The starting design is an antibody Fv directed at ClpS, the bacterial adaptor of the ATP-dependent Clp protease.

Target: MAAVSLHRASSAGRPETIDSSRRDFGWRTILFNCDCHSFQQVAFQLVKAIRCDFQRGLALANVVHLTGSATVFKGSRERCEAVSEVLGAIGLRVTVDQ

Starting design: VH: QVQLQQSGPELVRPGASVKMSCKASGYTFIDDVVHWVKQRPGQALEWIGMINTKTRKTTLNQKFRGKATLNVDKSSNTAYMQLSSLTSEDSAVYYCARKDALLIYWGQGTTLTVSS VL: DIQMTQSPASLSASVGETVTITCRASENVYNFLTWYQQKQGKSPQLLVYNANDLAEGVPSRFSGSGSGTQFSLKINSLQPEDFGGYFCQHELSAPLTFGGGTKLEVK

Structure prediction before any mutation:
Amino acid sequence: MAAVSLHRASSAGRPETIDSSRRDFGWRTILFNCDCHSFQQVAFQLVKAIRCDFQRGLALANVVHLTGSATVFKGSRERCEAVSEVLGAIGLRVTVDQ
Amino acid sequence: QVQLQQSGPELVRPGASVKMSCKASGYTFIDDVVHWVKQRPGQALEWIGMINTKTRKTTLNQKFRGKATLNVDKSSNTAYMQLSSLTSEDSAVYYCARKDALLIYWGQGTTLTVSS
Amino acid sequence: DIQMTQSPASLSASVGETVTITCRASENVYNFLTWYQQKQGKSPQLLVYNANDLAEGVPSRFSGSGSGTQFSLKINSLQPEDFGGYFCQHELSAPLTFGGGTKLEVK
């Protein structure tokens, strides 16, 4: 298997390094519920962070309220952390994980 | 090891009330939401409502307004649901489910039988 | 309230076959759609969240797809442990309604 600048490379020959690029977009940004902001404030911040339309932002805010959290963005680590910084700027609780 | 332990089976008469519990152990949820779900034999799951364990704010399916009351005891990490004015239509298995982030845990269910 | 129409209600299949279960929402629920497996006498178990994300520990032969109002759960190469009940649920707004369920039985 190629890909891979794998630490778990297969055997004899040295393959091309593909696998690290595949892991770059498996990251996610998770927004947690809080009682610190209105639905509109959260939705507006989501529009800024992930460039969705306002109705999508409201839908996400409502899901976070009803289920405790939601994945609001998936992508590279760098992009997920950028989203996290924008959401965190108004005190929203946010995590980035893979 | 995370576990949601629900209270045991109940056999009650029509017109009575019952209170069932859902206790979490092995994990302390930070800002979780506890959902309650009804399942009559051979039927689909039916969402009753939810309670936020931090704020105690509840949201109920309108079908269950006046039937179900949700509460939580933060000190014991236990959620409660009371069902009132019981009829045979209330005979079912009742589940709690607790969510924090993408983690979801289901209790084992409480069987309620309402009979004369 | 958003209605979830799940089909088929029952399905007979053999080990090794590939099956697909569908859910239709009466309104746009974006990707806020969850699939559960439920064995008889047991509580539900999460399979898929956000329409197409596999829960931890779920075999890769399961996959979810769809968005908006049309969703599918596909099970490739059925195994004996896959027989049982399957439910979808939307989580967009209260009430968080479930589909009517699919009973997957061995042929």

Numbering runs sequentially along each chain, without an antibody numbering scheme. All structures and outcomes here are model predictions, not experimental results.

The Fv straddles a helix and the neighbouring strands. Light-chain Tyr30, Phe32 and Leu92 lie along the helix around target Ala59, while heavy-chain His35, Met50 and Lys99 meet its end at target Leu66 and Thr67. Heavy-chain Ala101 and Leu102 rest on the strands, where light-chain Asp53 also pairs with target Lys74. Each mutant is compared with the reference, meaning the best design so far.

## Heavy-chain D31S

Incorporating D31S is predicted to boost affinity. In CDR-H1, Asp31 only grazes target Asn33 and Arg93, whereas serine settles against target Gly68. Heavy-chain Val33 also reaches that glycine, and heavy-chain Thr59 and light-chain Ala94 pick up target Leu66. A small, neutral residue may let the loop sit closer. This mutant becomes the reference.

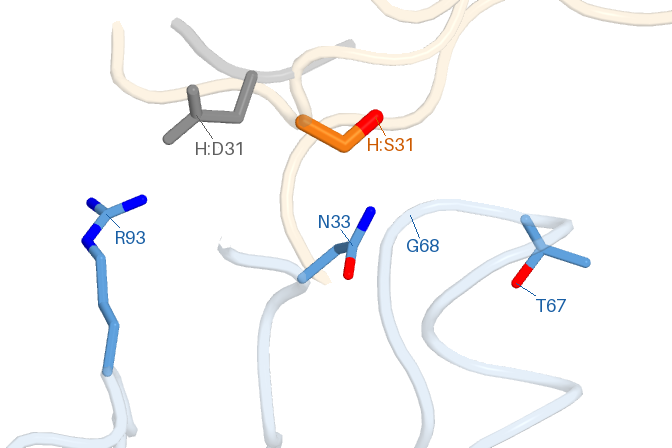
Heavy-chain D31S near target Asn33, Thr67, Gly68 and Arg93, with the old side chain gray, the new one orange and target residues blue. Here and below, any dashes link polar atoms that lie close in one sampled model; some don't hold up in repeat predictions, and the text doesn't count them.

## Heavy-chain F29I

The F29I mutant is modelled as about as good a binder as the reference. Phe29 only brushes target Phe32 and Arg93, and isoleucine makes no lasting contact, so there seems little to lose. Light-chain Phe32 gains a contact with target Arg56, but the reference stays.

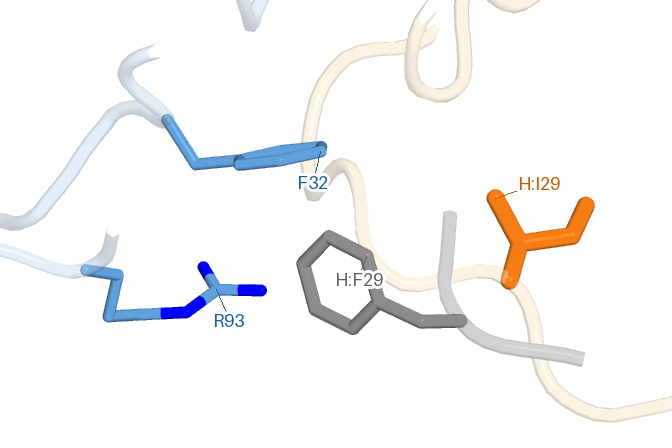
Heavy-chain F29I with target Phe32 and Arg93.

## Heavy-chain A101I

Following A101I, the target is expected to be bound far more weakly. Ala101 in CDR-H3 lightly touches target Ile30, Phe32, Ser69 and Asp97. Isoleucine yields no reliable pose, so crowding by its branched side chain is only a guess.

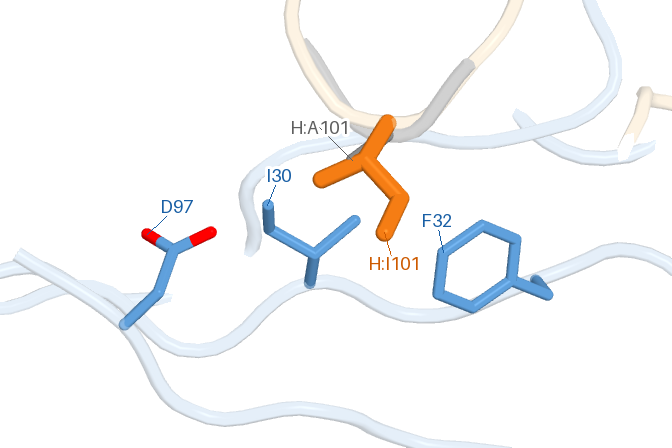
Heavy-chain A101I with target Ile30, Phe32 and Asp97.

## Light-chain N31D

In the N31D mutant, predicted binding is far stronger. Asn31 in CDR-L1 hardly reaches target Arg56 on the helix, but aspartate forms a salt bridge with it. The shape is nearly unchanged, which points to charge as the cause. The reference now carries both D31S and N31D.

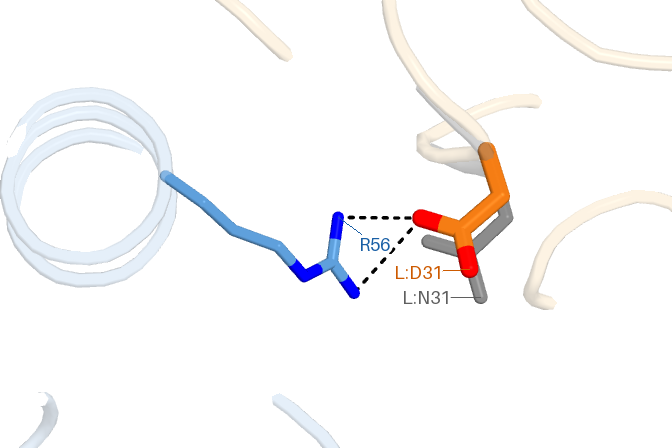
Light-chain N31D with target Arg56.

## Heavy-chain L102F

The L102F mutant likely binds far less strongly, according to the prediction. Leu102 in CDR-H3 lies against target Arg28 and Ile30. Phenylalanine keeps both and adds target Asp97, but a rigid ring beside a carboxylate may fit poorly.

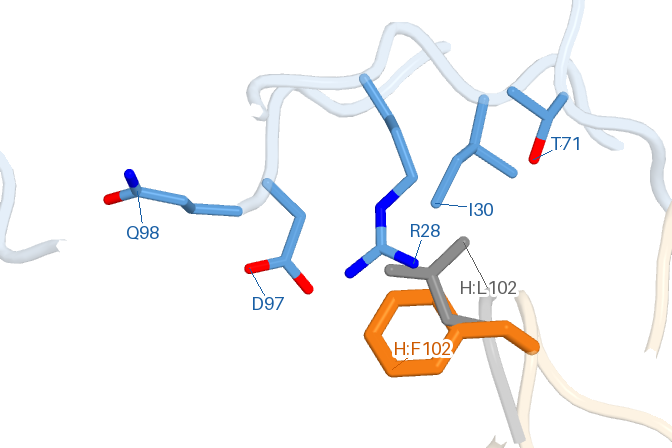
Heavy-chain L102F with target Arg28, Ile30, Thr71, Asp97 and Gln98.

## Heavy-chain S31F

Incorporating S31F is predicted to reduce affinity sharply. Serine's contact with target Gly68 disappears, and phenylalanine finds no stable partner. The pose shifts, and heavy-chain Lys99 loses its hydrogen bonds to target Thr67 and the Ser69 backbone. The ring seems too large for this close approach.

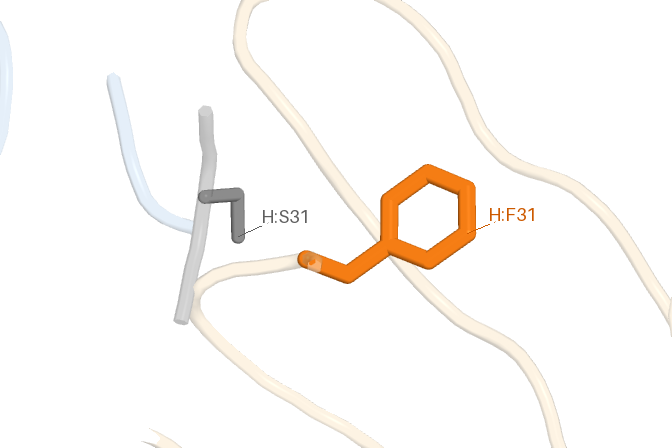
Heavy-chain S31F, with the old binder laid onto the new pose and no target residue near enough to draw.

## Light-chain F32D

The F32D mutant is modelled as a far worse binder. Phe32 covers target Ala59, Leu60 and Val63, a nonpolar stretch of the helix. Aspartate keeps only Val63 and forms a salt bridge with target Arg56. That pairing apparently cannot repay the lost packing, perhaps because light-chain Asp31 already serves this arginine.

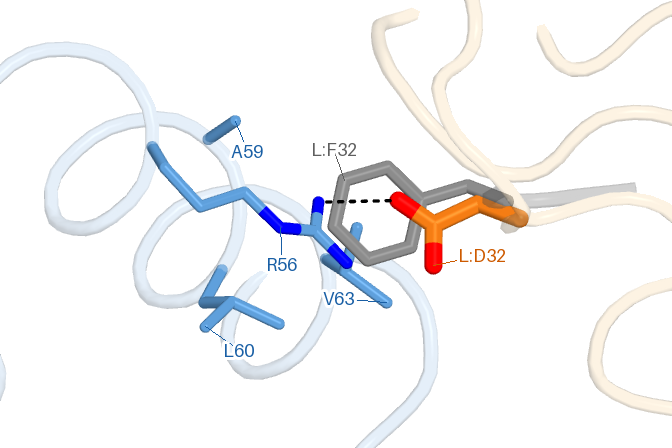
Light-chain F32D with target Arg56, Ala59, Leu60 and Val63.

## Heavy-chain D32G

Following D32G, the target is expected to be held far less tightly. Asp32 makes a salt bridge with target Arg93 and a backbone hydrogen bond to target Asn33. Glycine keeps neither, and heavy-chain Lys99 again loses its bonds to target Thr67 and Ser69. Removing the charge while loosening the loop may unsettle this whole region.

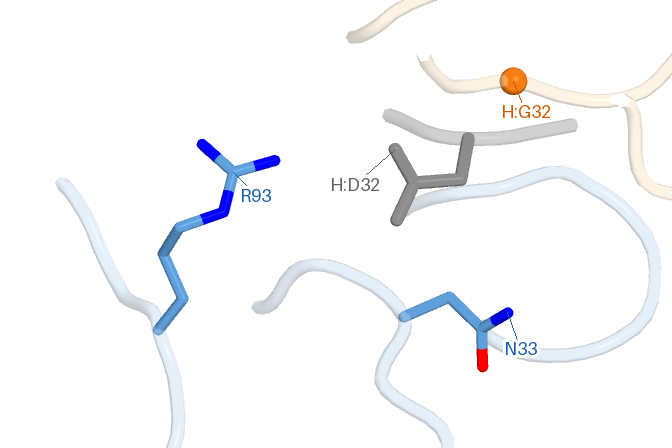
Heavy-chain D32G with target Asn33 and Arg93.

## Light-chain E91L

In the E91L mutant, computed binding is stronger. Both glutamate and leucine at this CDR-L3 position rest against target Thr67, so the contacts alone do not explain the gain. Leucine plausibly does the same job without the cost of stripping water from a charge. The mutation joins D31S and N31D in the reference.

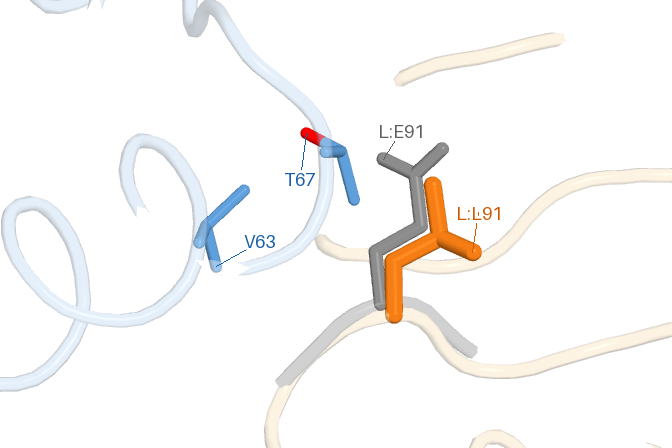
Light-chain E91L with target Val63 and Thr67.

## Light-chain Y30T

The Y30T mutant is predicted to bind less strongly. Tyr30 lies across target Arg56 and Ala59, while threonine offers only a hydrogen bond to Arg56, probably a poor trade for the ring's broad surface. The pose shifts too, with heavy-chain Ile30 replacing Phe29 against target Phe32 and heavy-chain Leu102 leaving target Ala70.

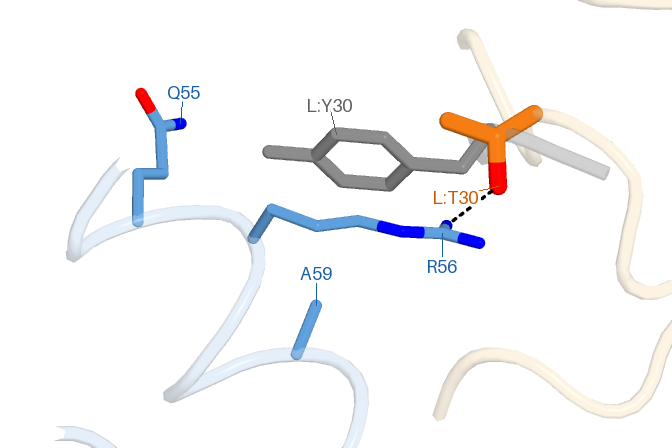
Light-chain Y30T with target Gln55, Arg56 and Ala59.

## Heavy-chain L102W

Incorporating L102W is expected to reduce affinity. In the current reference, Leu102 touches target Arg28, Ile30 and Ala70. Tryptophan trades Ala70 for Asp97, and light-chain Asn50 loses its hydrogen bond to target Thr71. As with phenylalanine, an aromatic ring seems to reach further without fitting better.

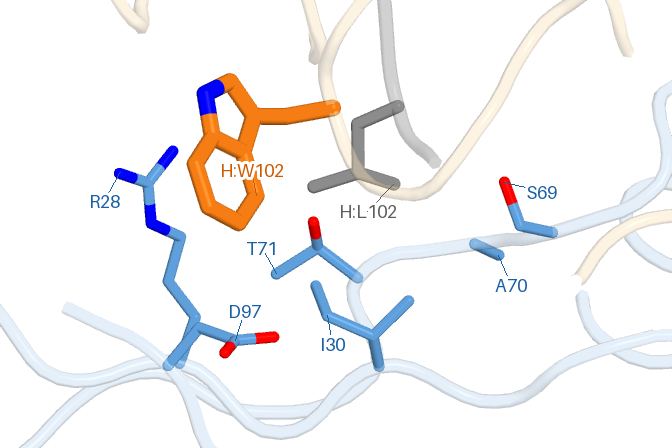
Heavy-chain L102W with target Arg28, Ile30, Ser69, Ala70, Thr71 and Asp97.

## Heavy-chain L102P

The L102P mutant is modelled as roughly equal to the reference, which stays. Proline keeps target Arg28 and Ile30 but not Ala70. Heavy-chain Ala101 gives up its backbone hydrogen bond to target Ser69 and instead nestles against target Ile30 and Phe32. A compact nonpolar residue appears sufficient here.

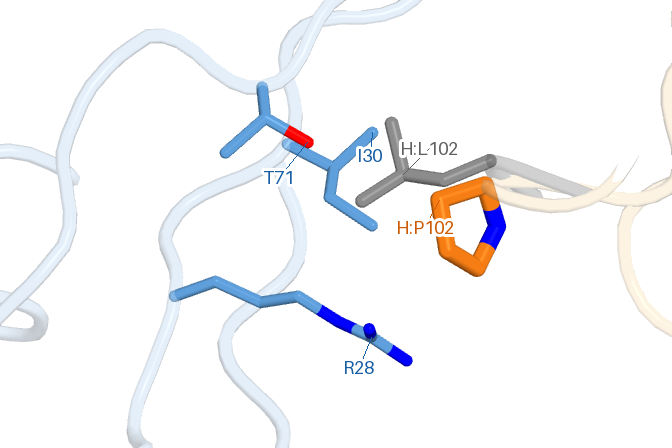
Heavy-chain L102P with target Arg28, Ile30 and Thr71, the old binder laid onto the new pose.

## Heavy-chain L102K

Following L102K, the target is predicted to be bound less well. Lysine abandons leucine's packing for a hydrogen bond to the backbone of target Gln98, and heavy-chain Ala101 loses its bond to target Ser69. A positive charge probably suits neither the greasy Ile30 nor the like-charged Arg28 of the target.

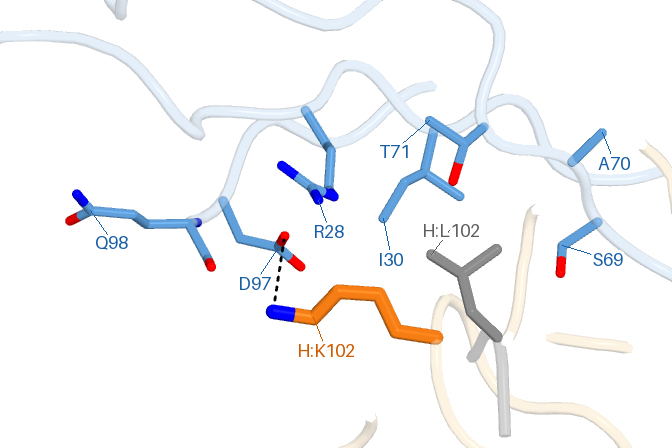
Heavy-chain L102K with target Arg28, Ile30, Ser69, Ala70, Thr71, Asp97 and Gln98.

## Heavy-chain N52D

In the N52D mutant, modelled binding is weaker. Asn52 in CDR-H2 only skims target Asn33, and aspartate hydrogen-bonds to it. However, heavy-chain Val33 moves from target Leu66 to Gly68, and heavy-chain Leu102 loses target Ala70. A neutral partner may not compensate for bringing a charge into the interface.

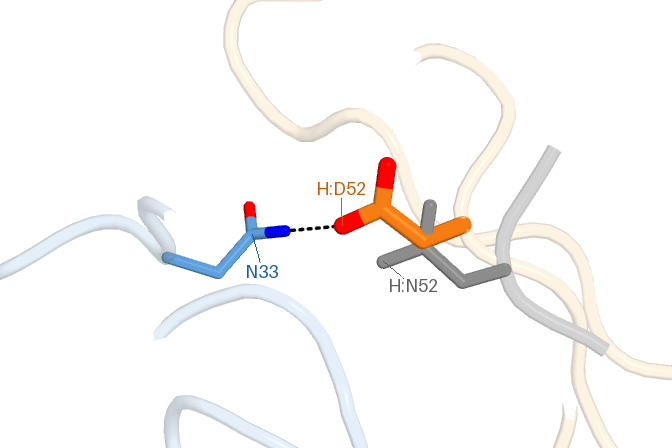
Heavy-chain N52D with target Asn33.

## Light-chain D53Y

The D53Y mutant is expected to bind far less strongly. Asp53 in CDR-L2 forms a salt bridge with target Lys74, whereas tyrosine merely leans on that lysine. Light-chain Asn50 also loses its bond to target Thr71. Packing seems a poor substitute for the charge pair.

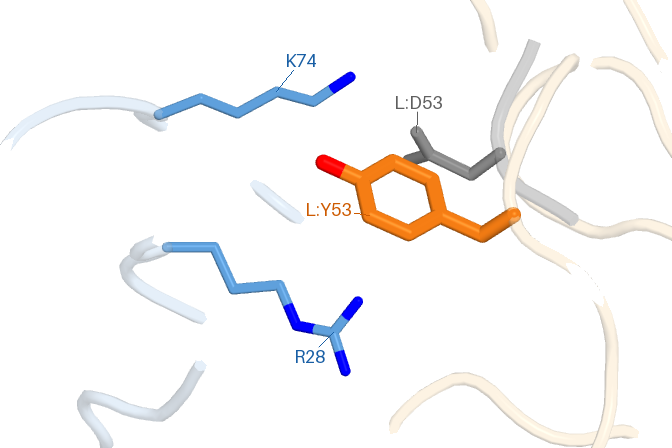
Light-chain D53Y with target Arg28 and Lys74.

## Heavy-chain L103K

Incorporating L103K is predicted to lower affinity. Neither residue makes steady contact with the target, so the effect is presumably indirect. Lysine may disturb CDR-H3, since heavy-chain Ala101 loses its backbone bond to target Ser69, and CDR-H1 contacts rearrange as well.

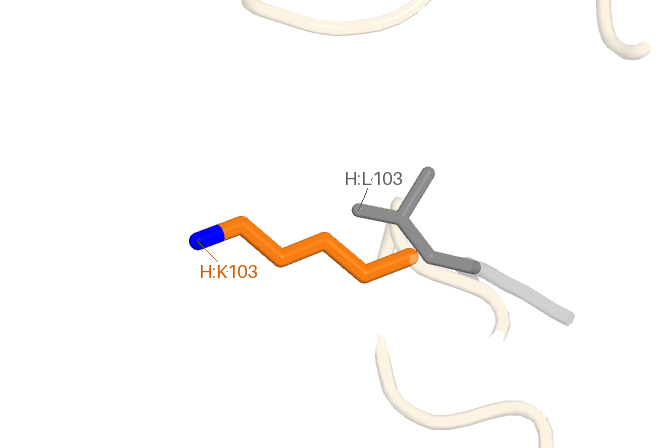
Heavy-chain L103K, with no target residue near enough to draw.

## Heavy-chain L102I

The L102I mutant is computed to be about as good a binder as the reference, which is retained. Like proline, isoleucine keeps target Arg28 and Ile30 and drops Ala70. Heavy-chain Ala101 gains target Phe32, while light-chain Asn50 loses its bond to target Thr71. Modest size and nonpolar character seem to matter more than exact shape.

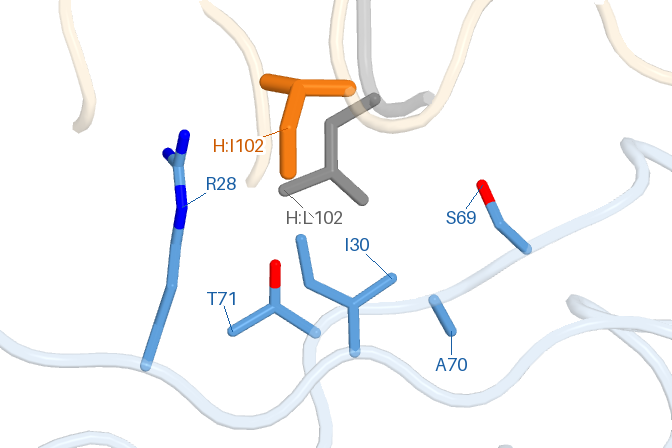
Heavy-chain L102I with target Arg28, Ile30, Ser69, Ala70 and Thr71.

## Light-chain D53S

Following D53S, the target is expected to be bound far more weakly. Serine still reaches target Lys74, but through a hydrogen bond instead of a salt bridge, and heavy-chain Phe29, Val33 and Leu102 each lose some packing. With both small and large neutral replacements faring badly, the negative charge looks like the essential feature.

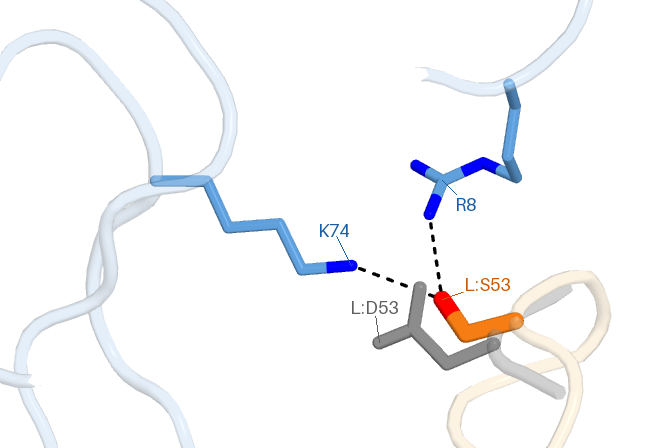
Light-chain D53S with target Arg8 and Lys74.

## The resulting design and what the target wants

The best design carries heavy-chain D31S with light-chain N31D and E91L. It is predicted to bind far better than the start, with a confidently modelled interface.

Final design: VH: QVQLQQSGPELVRPGASVKMSCKASGYTFISDVVHWVKQRPGQALEWIGMINTKTRKTTLNQKFRGKATLNVDKSSNTAYMQLSSLTSEDSAVYYCARKDALLIYWGQGTTLTVSS VL: DIQMTQSPASLSASVGETVTITCRASENVYDFLTWYQQKQGKSPQLLVYNANDLAEGVPSRFSGSGSGTQFSLKINSLQPEDFGGYFCQHLLSAPLTFGGGTKLEVK

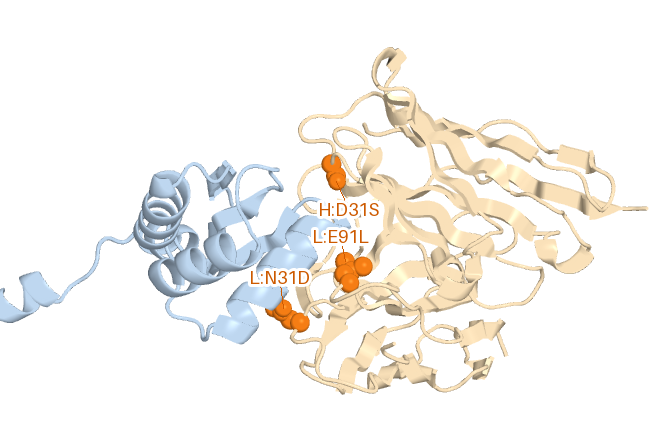
The whole final complex, with the target pale blue, the binder pale orange and side chains that differ from the start as orange spheres.

The predictions favor acidic residues facing the target's basic ones: light-chain Asp31 for Arg56 and light-chain Asp53 for Lys74. Heavy-chain Asp32 is also worth keeping, although its bridge to target Arg93 is not a clear contact in the final model.

Along the helix, they favor nonpolar coverage: aromatic light-chain Tyr30 and Phe32 over the stretch from target Arg56 to Val63, and light-chain Leu91 against target Thr67. Heavy-chain position 31 does best with a small residue, and its serine ends up hydrogen-bonded to the target Thr67 backbone, near the bonds that heavy-chain Lys99 makes to target Thr67 and Ser69.

Over the strands, the predictions favor heavy-chain Ala101, followed by leucine, isoleucine or proline at 102 against target Arg28 and Ile30. They disfavor extra bulk at heavy-chain 31 and 101, aromatics at 102, lysine at 102 or 103, and aspartate at 52. A new polar contact is unlikely to help if it costs existing packing.